Side-chain substitutions in a nanobody designed against a UPF0346 protein

The target is the UPF0346 protein SAMN05216565_103465, from Bacilli.

Target sequence: MRKSFYHYMLRYRNEKGKDDLSKFANNLYLDHGFPKNIYDYHEISTYLEFNGHYLDTMTIFDHAWELYQNDQE

Starting nanobody, numbered sequentially along its chain: QVQLVETGGGLVQAGGSLRLSCVASGGVSSILTVGWFRQAPGKERDFVAGIDFINDRLYYQDSVKGRFTISRDNAKNTVYLQMNSLKPEDTAVYYCKAAARRDGNIYDRYRVWGRGTLVTVSS

All structures and outcomes here are computed predictions rather than measurements, and real binding may differ.

1. Would the R109F variant bind the target more weakly or more strongly than the starting design, which is the first reference? Prediction: more weakly, most likely. In the reference, R109 in the binder's CDR3 loop forms salt bridges with target E49 and D62, hydrogen-bonds to target Y41 and rests against target M58. Phenylalanine is also bulky, but it has no charge and no hydrogen-bond donor, so it probably suits this acidic patch poorly. The variant cannot be placed reliably on the target, which leaves its contacts unknown. R109 stays.

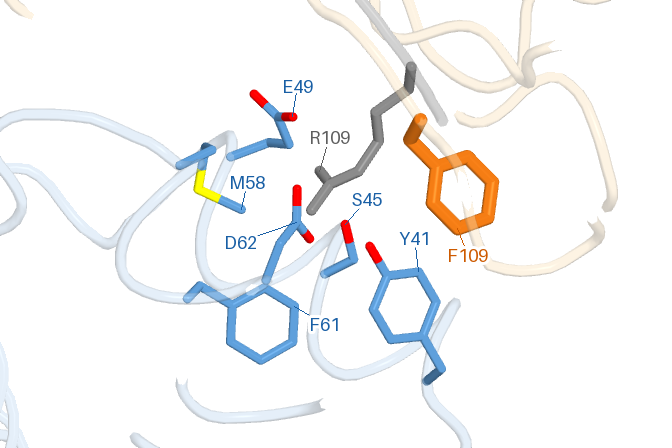
Close-up of R109F, with the old side chain in gray, the new one in orange, and target Y41, S45, E49, M58, F61 and D62 in blue. These views use one predicted model apiece and draw its polar contacts as dashes; the text counts only contacts that most of the models share.

2. Does G50F turn this nanobody into a better or a worse binder? Prediction: a far worse binder. Binder G50, in CDR2, only grazes the target's F50, which happens to share its number. With phenylalanine on the binder's side, no dependable binding arrangement emerges. Glycine has no side chain, and a likely reading is that it leaves space for the target's ring to settle among binder T33, F37, F47 and Y59. An added ring would compete for that space. The substitution is dropped.

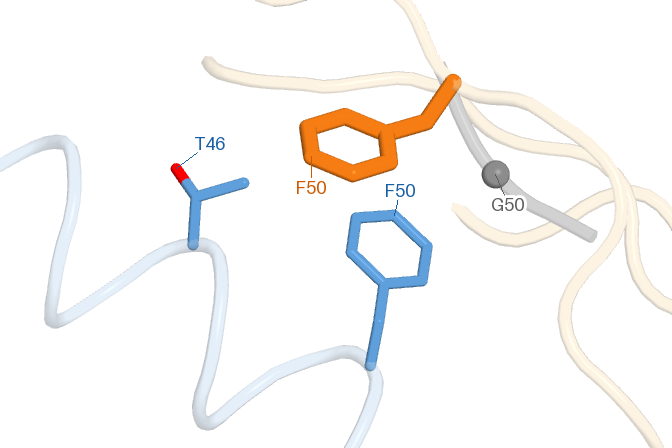
G50F on the binder, shown with target T46 and F50.

3. Is V34I likely to hurt the interaction with the target? Prediction: no, the interaction probably stays the same. Binder V34, in CDR1, makes only glancing contact with target F50, and isoleucine does likewise. Both side chains are branched and hydrophobic, and the extra carbon appears neither to add useful contact nor to get in the way. The reference keeps valine.

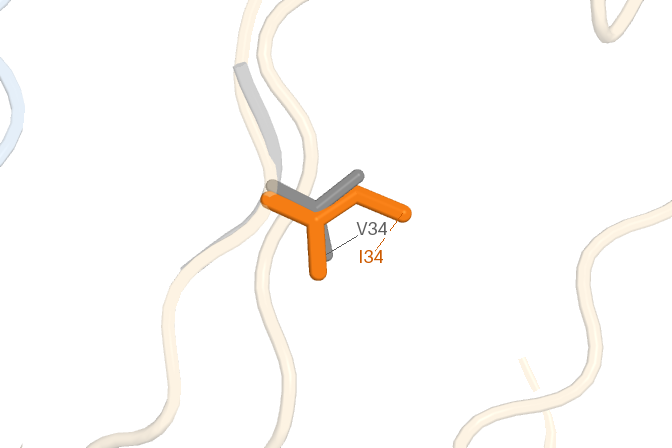
Close-up of V34I, with no target residue near enough to be drawn.

4. What is the consequence of G35W for binding? Prediction: greatly reduced binding. Binder G35, in CDR1, lies just within reach of target F50, and the tryptophan variant has no well-defined position on the target. The substitution puts the largest amino acid in place of the smallest. As in round 2, the likely problem is crowding around the target's ring, which suggests that a residue with almost no contact can matter for the room it leaves. G35 is retained.

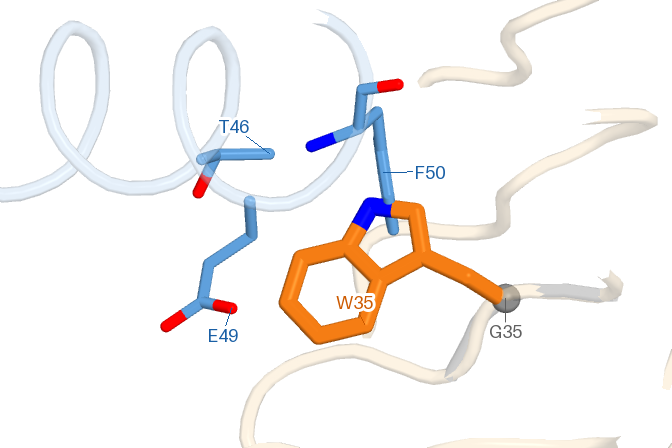
The G35W variant laid onto the reference's pose, with target T46, E49 and F50.

5. Is K97R an upgrade? Prediction: no, a downgrade. Binder K97, at the start of CDR3, forms a salt bridge with target E49. Arginine preserves the positive charge, yet the modelled complex becomes too uncertain to read contacts from. Charge alone therefore seems insufficient here. Lysine's compact amino group may fit beside the glutamate in a way that arginine's broad, flat guanidinium group cannot. The lysine stays.

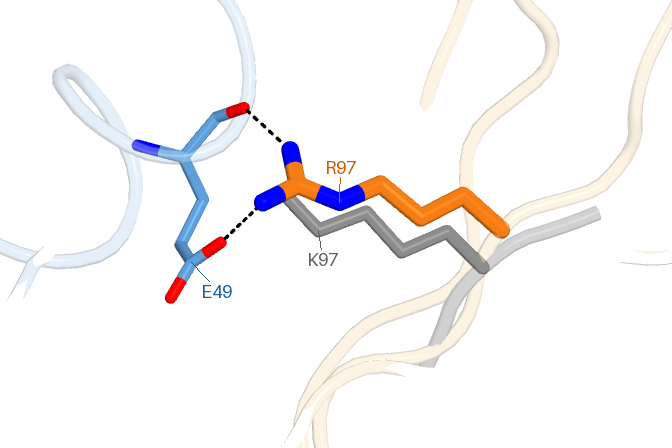
K97R shown with target E49.

6. In which direction does R111D shift affinity for the target? Prediction: neither direction; affinity is likely about unchanged. Binder R111, in CDR3, forms a salt bridge with target E49 and lies against target M58. Aspartate gives up those contacts and puts a negative charge near that glutamate. Binder A99 also loses its packing against target E49, and binder R109 loses its hydrogen bond to target Y41 and its salt bridge with target D62. Meanwhile, binder T33 gains a hydrogen bond to target E49. That gain may compensate in part, but the contacts do not really explain why so much change is tolerated. The reference keeps R111.

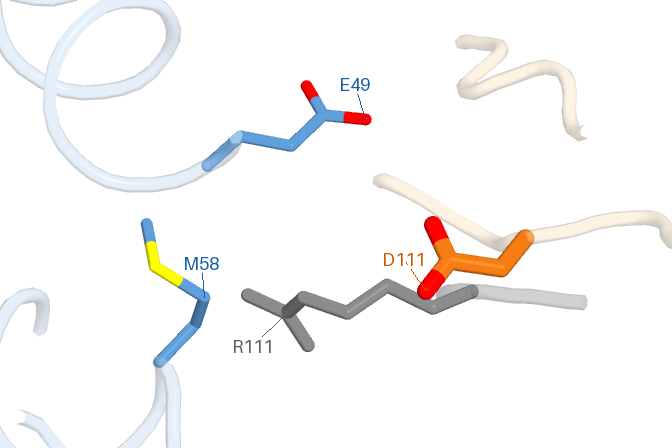
R111D shown with target E49 and M58.

7. Would the A99P variant bind more weakly or more strongly than the reference? Prediction: more weakly, most likely. The methyl group of binder A99, in CDR3, sits against target E49, whereas the proline variant yields no trustworthy placement. Proline restricts the backbone and removes its amide hydrogen, and it also takes up more room than alanine. Any of these could disturb the fit of the loop near the glutamate. The substitution is set aside.

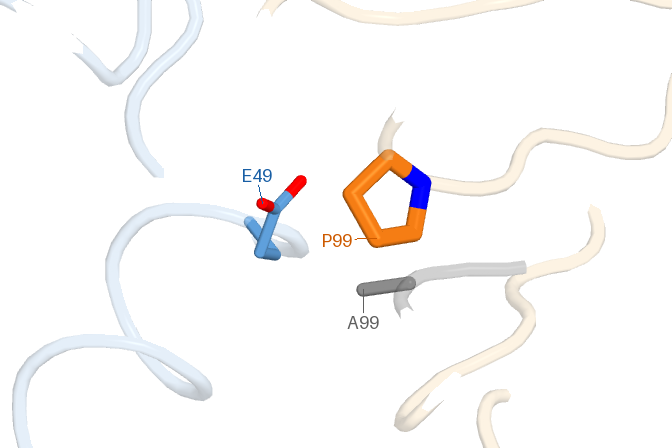
Close-up of A99P with target E49.

8. Does A99K make the nanobody a better or a worse binder? Prediction: a worse binder. Since binder A99 touches target E49, a lysine here could in principle add a salt bridge, but the variant settles into no clear binding arrangement. Binder K97, R109 and R111 already surround that glutamate, so another long, positive side chain may be hard to accommodate. Together with the proline result, this suggests that the position suits a small residue with an ordinary backbone. Alanine remains.

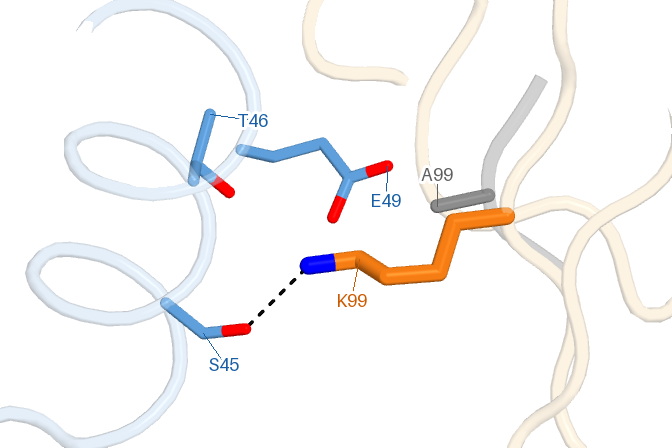
A99K shown with target S45, T46 and E49.

9. Is T33V likely to hurt the interaction? Prediction: no, it probably stays much the same. Binder T33, in CDR1, nestles against target T46 and F50, and the similarly shaped valine does too, so the threonine hydroxyl appears dispensable. Elsewhere, binder R109 gains a hydrogen bond to target H42 while losing the one to target Y41 and its salt bridge with target D62. As in round 6, those particular arginine contacts seem to be given up at little cost. Valine is not carried forward.

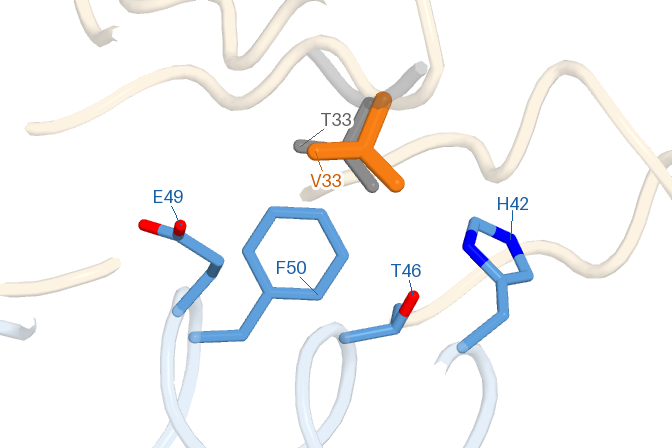
T33V shown with target H42, T46, E49 and F50.

10. What does I106K mean for binding to the target? Prediction: essentially unaltered binding. Binder I106, in CDR3, only brushes target Y41, and lysine keeps the same marginal contact. Exchanging a hydrophobic side chain for a charged one is usually costly in a buried spot, so this position probably lies at the exposed edge of the interface. The reference is unchanged.

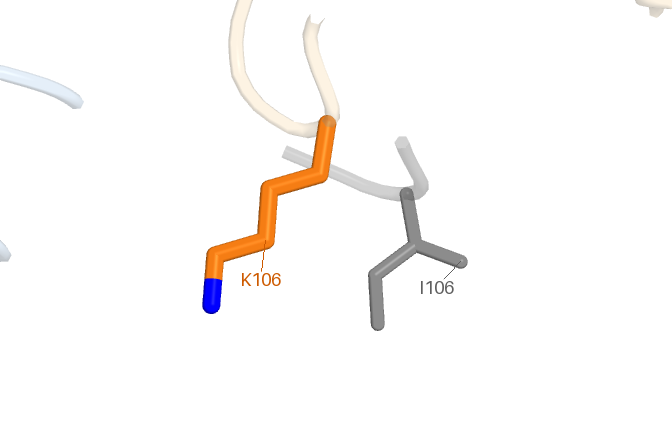
Close-up of I106K, with no target residue within drawing range.

11. Is R111V an upgrade? Prediction: no, more of a sidegrade. Valine at this CDR3 position loses the arginine's salt bridge with target E49 and its contact with target M58, keeping only a faint touch on the glutamate. Binder A99 also stops pressing against target E49. With both an acidic and a hydrophobic replacement tolerated, binder R111 seems to contribute less than its contacts imply, perhaps because binder K97 and R109 still pair with the same glutamate. The starting design remains the reference.

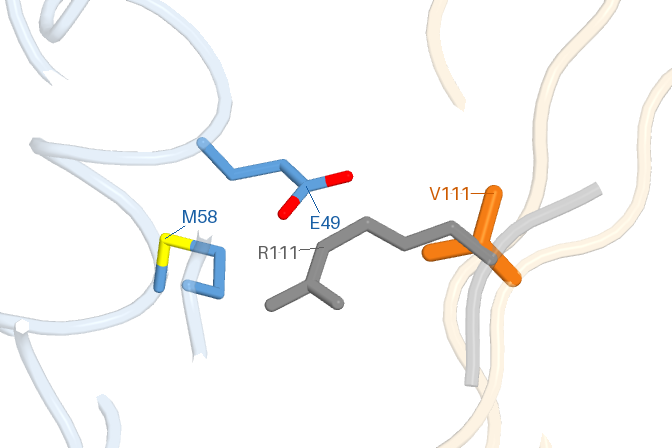
Close-up of R111V with target E49 and M58.

12. Which way does T33S shift affinity? Prediction: upward; affinity likely rises. Where the binder's threonine sits firmly against target T46 and F50, serine only skims them, so added contact does not explain the gain. Threonine and valine both branch close to the backbone and perform alike, while serine is smaller and unbranched. Removing the branch may ease crowding near the target's ring. T33S is carried forward, and this variant becomes the reference.

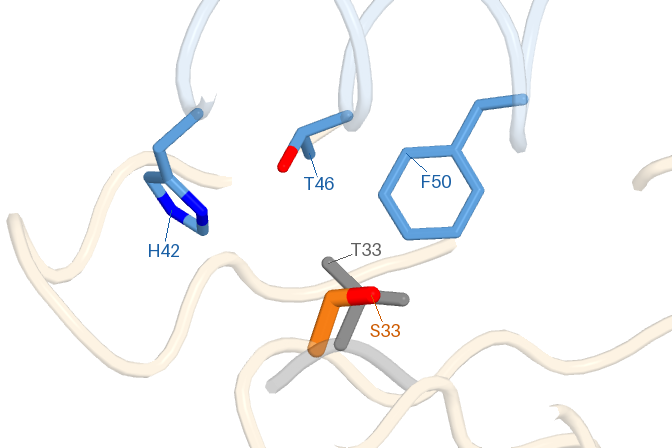
T33S shown with target H42, T46 and F50.

13. Would adding I106Y make binding weaker or stronger than in the new reference? Prediction: probably neither; the two are roughly equal. Tyrosine at this CDR3 position lies against target Y41, which isoleucine scarcely reaches. Aromatic rings often pair favorably, but this closer contact brings no evident benefit. The similar results for isoleucine, lysine and tyrosine fit a permissive position at the rim of the site. I106 is kept.

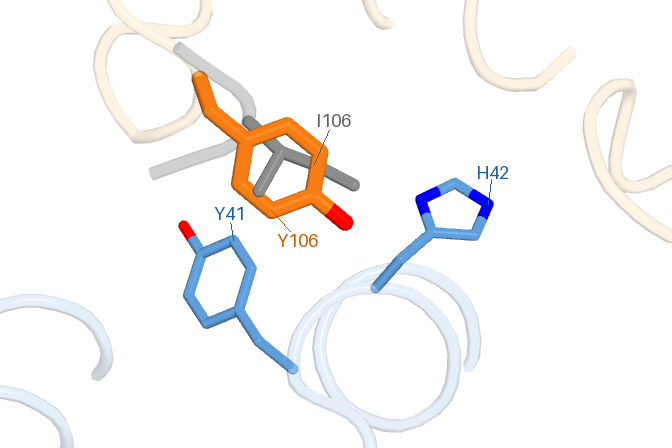
I106Y shown with target Y41 and H42.

14. Does F53S produce a better or a worse binder? Prediction: a better binder. Neither phenylalanine nor serine at this CDR2 position makes lasting contact with the target, so the contacts offer no explanation. The effect may be indirect: the neighboring binder residues D52 and I54 both meet target H42, and a small polar residue between them could help the loop sit more comfortably. F53S joins T33S in the reference.

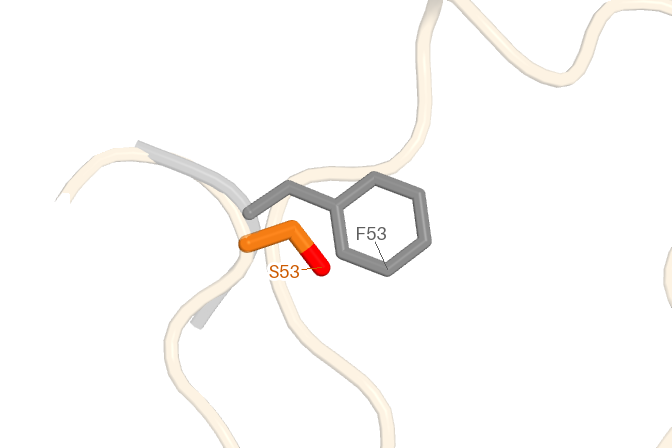
Close-up of F53S, with no target residue close enough to appear.

15. Is V34I likely to hurt the interaction now that the reference carries T33S/F53S? Prediction: no, the interaction probably stays the same. Valine and isoleucine at this CDR1 position again make only slight contact with target F50. A substitution can behave differently once its neighbors change, but the smaller residue at binder position 33 apparently creates no new opportunity for this one. V34 stays.

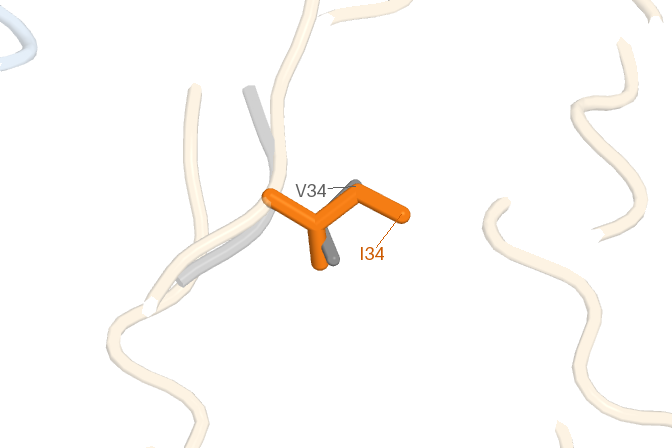
V34I in the T33S/F53S design, with no target residue near enough to show.

16. What is the binding consequence of I54N? Prediction: sharply reduced binding. Binder I54, in CDR2, rests against target H42, whereas asparagine makes no consistent contact with the target. Binder R111 also loses its packing against target E49. Although histidine is polar, the flat face of its ring can pair well with a hydrocarbon side chain. Asparagine is similar in size to isoleucine but prefers water, so the loss of that nonpolar contact is a plausible cause. I54 is retained.

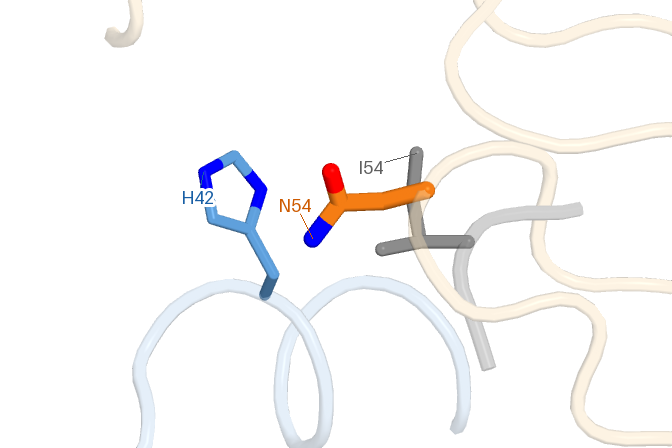
I54N shown with target H42.

17. Is R101A an upgrade? Prediction: yes, an upgrade. Binder position 101, in CDR3, has no persistent contact with the target as either arginine or alanine. The changes appear elsewhere: binder R109 now leans against target H42, binder L32 loses its packing with that histidine, and binder F37 loses its packing with target F50. Binder K97 also gives up a hydrogen bond to the backbone of target E49. These shifts do not clearly account for the gain, though removing a long, charged side chain from an arginine-rich loop may let it settle differently. R101A is carried forward.

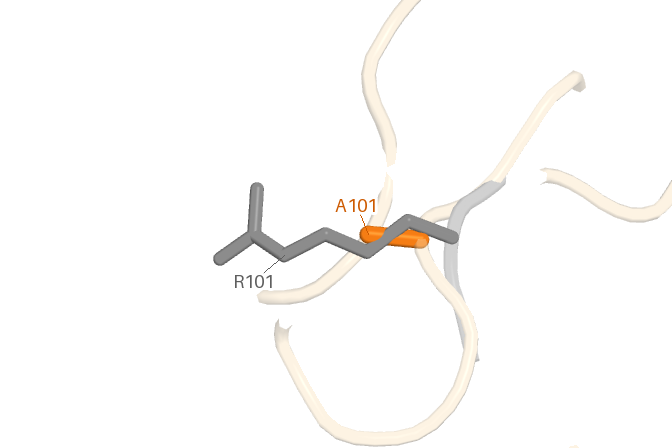
Close-up of R101A, with no target residue close enough to be drawn.

The best design overall is T33S/F53S/R101A. It is predicted to bind far better than the starting nanobody, with moderate confidence in the modelled interface.

Final sequence: QVQLVETGGGLVQAGGSLRLSCVASGGVSSILSVGWFRQAPGKERDFVAGIDSINDRLYYQDSVKGRFTISRDNAKNTVYLQMNSLKPEDTAVYYCKAAAARDGNIYDRYRVWGRGTLVTVSS

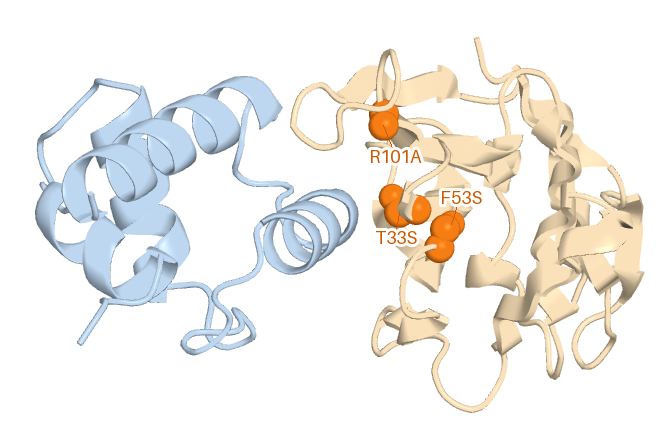
The whole final complex, with the target in pale blue, the binder in pale orange and the side chains of T33S/F53S/R101A as orange spheres.

The predictions favor a binder that covers the target's helical surface around H42, T46, E49 and F50. At target F50, they favor aromatic neighbors with open space between them. Binder F47, Y59 and the small S33 meet the ring in the final design, with Y59 also reaching target T46 and Y47. Glycines at binder positions 35 and 50 appear to supply the room, and a large aromatic residue at either is strongly disfavored.

At target H42, the favored arrangement combines a hydrogen bond from binder D52 with a hydrophobic side chain at binder position 54, where asparagine fares far worse than isoleucine. Binder position 109 favors arginine over phenylalanine, probably as a long hydrogen-bond donor, and in the final design it bonds to target H42 and S45. Nearby, binder Y107 lies against target Y41. At target E49, the predictions prefer lysine to arginine at binder position 97, and alanine to proline or lysine at binder position 99.

Binder positions 34, 106 and 111 tolerate the replacements tried but gain nothing from them. The predicted gains all come from smaller side chains, at binder positions 33, 53 and 101, the latter two without any stable contact of their own. Overall, the predictions favor preserving the partners of target H42, E49 and F50, avoiding added bulk at the center of the site, and trimming side chains in the surrounding loops.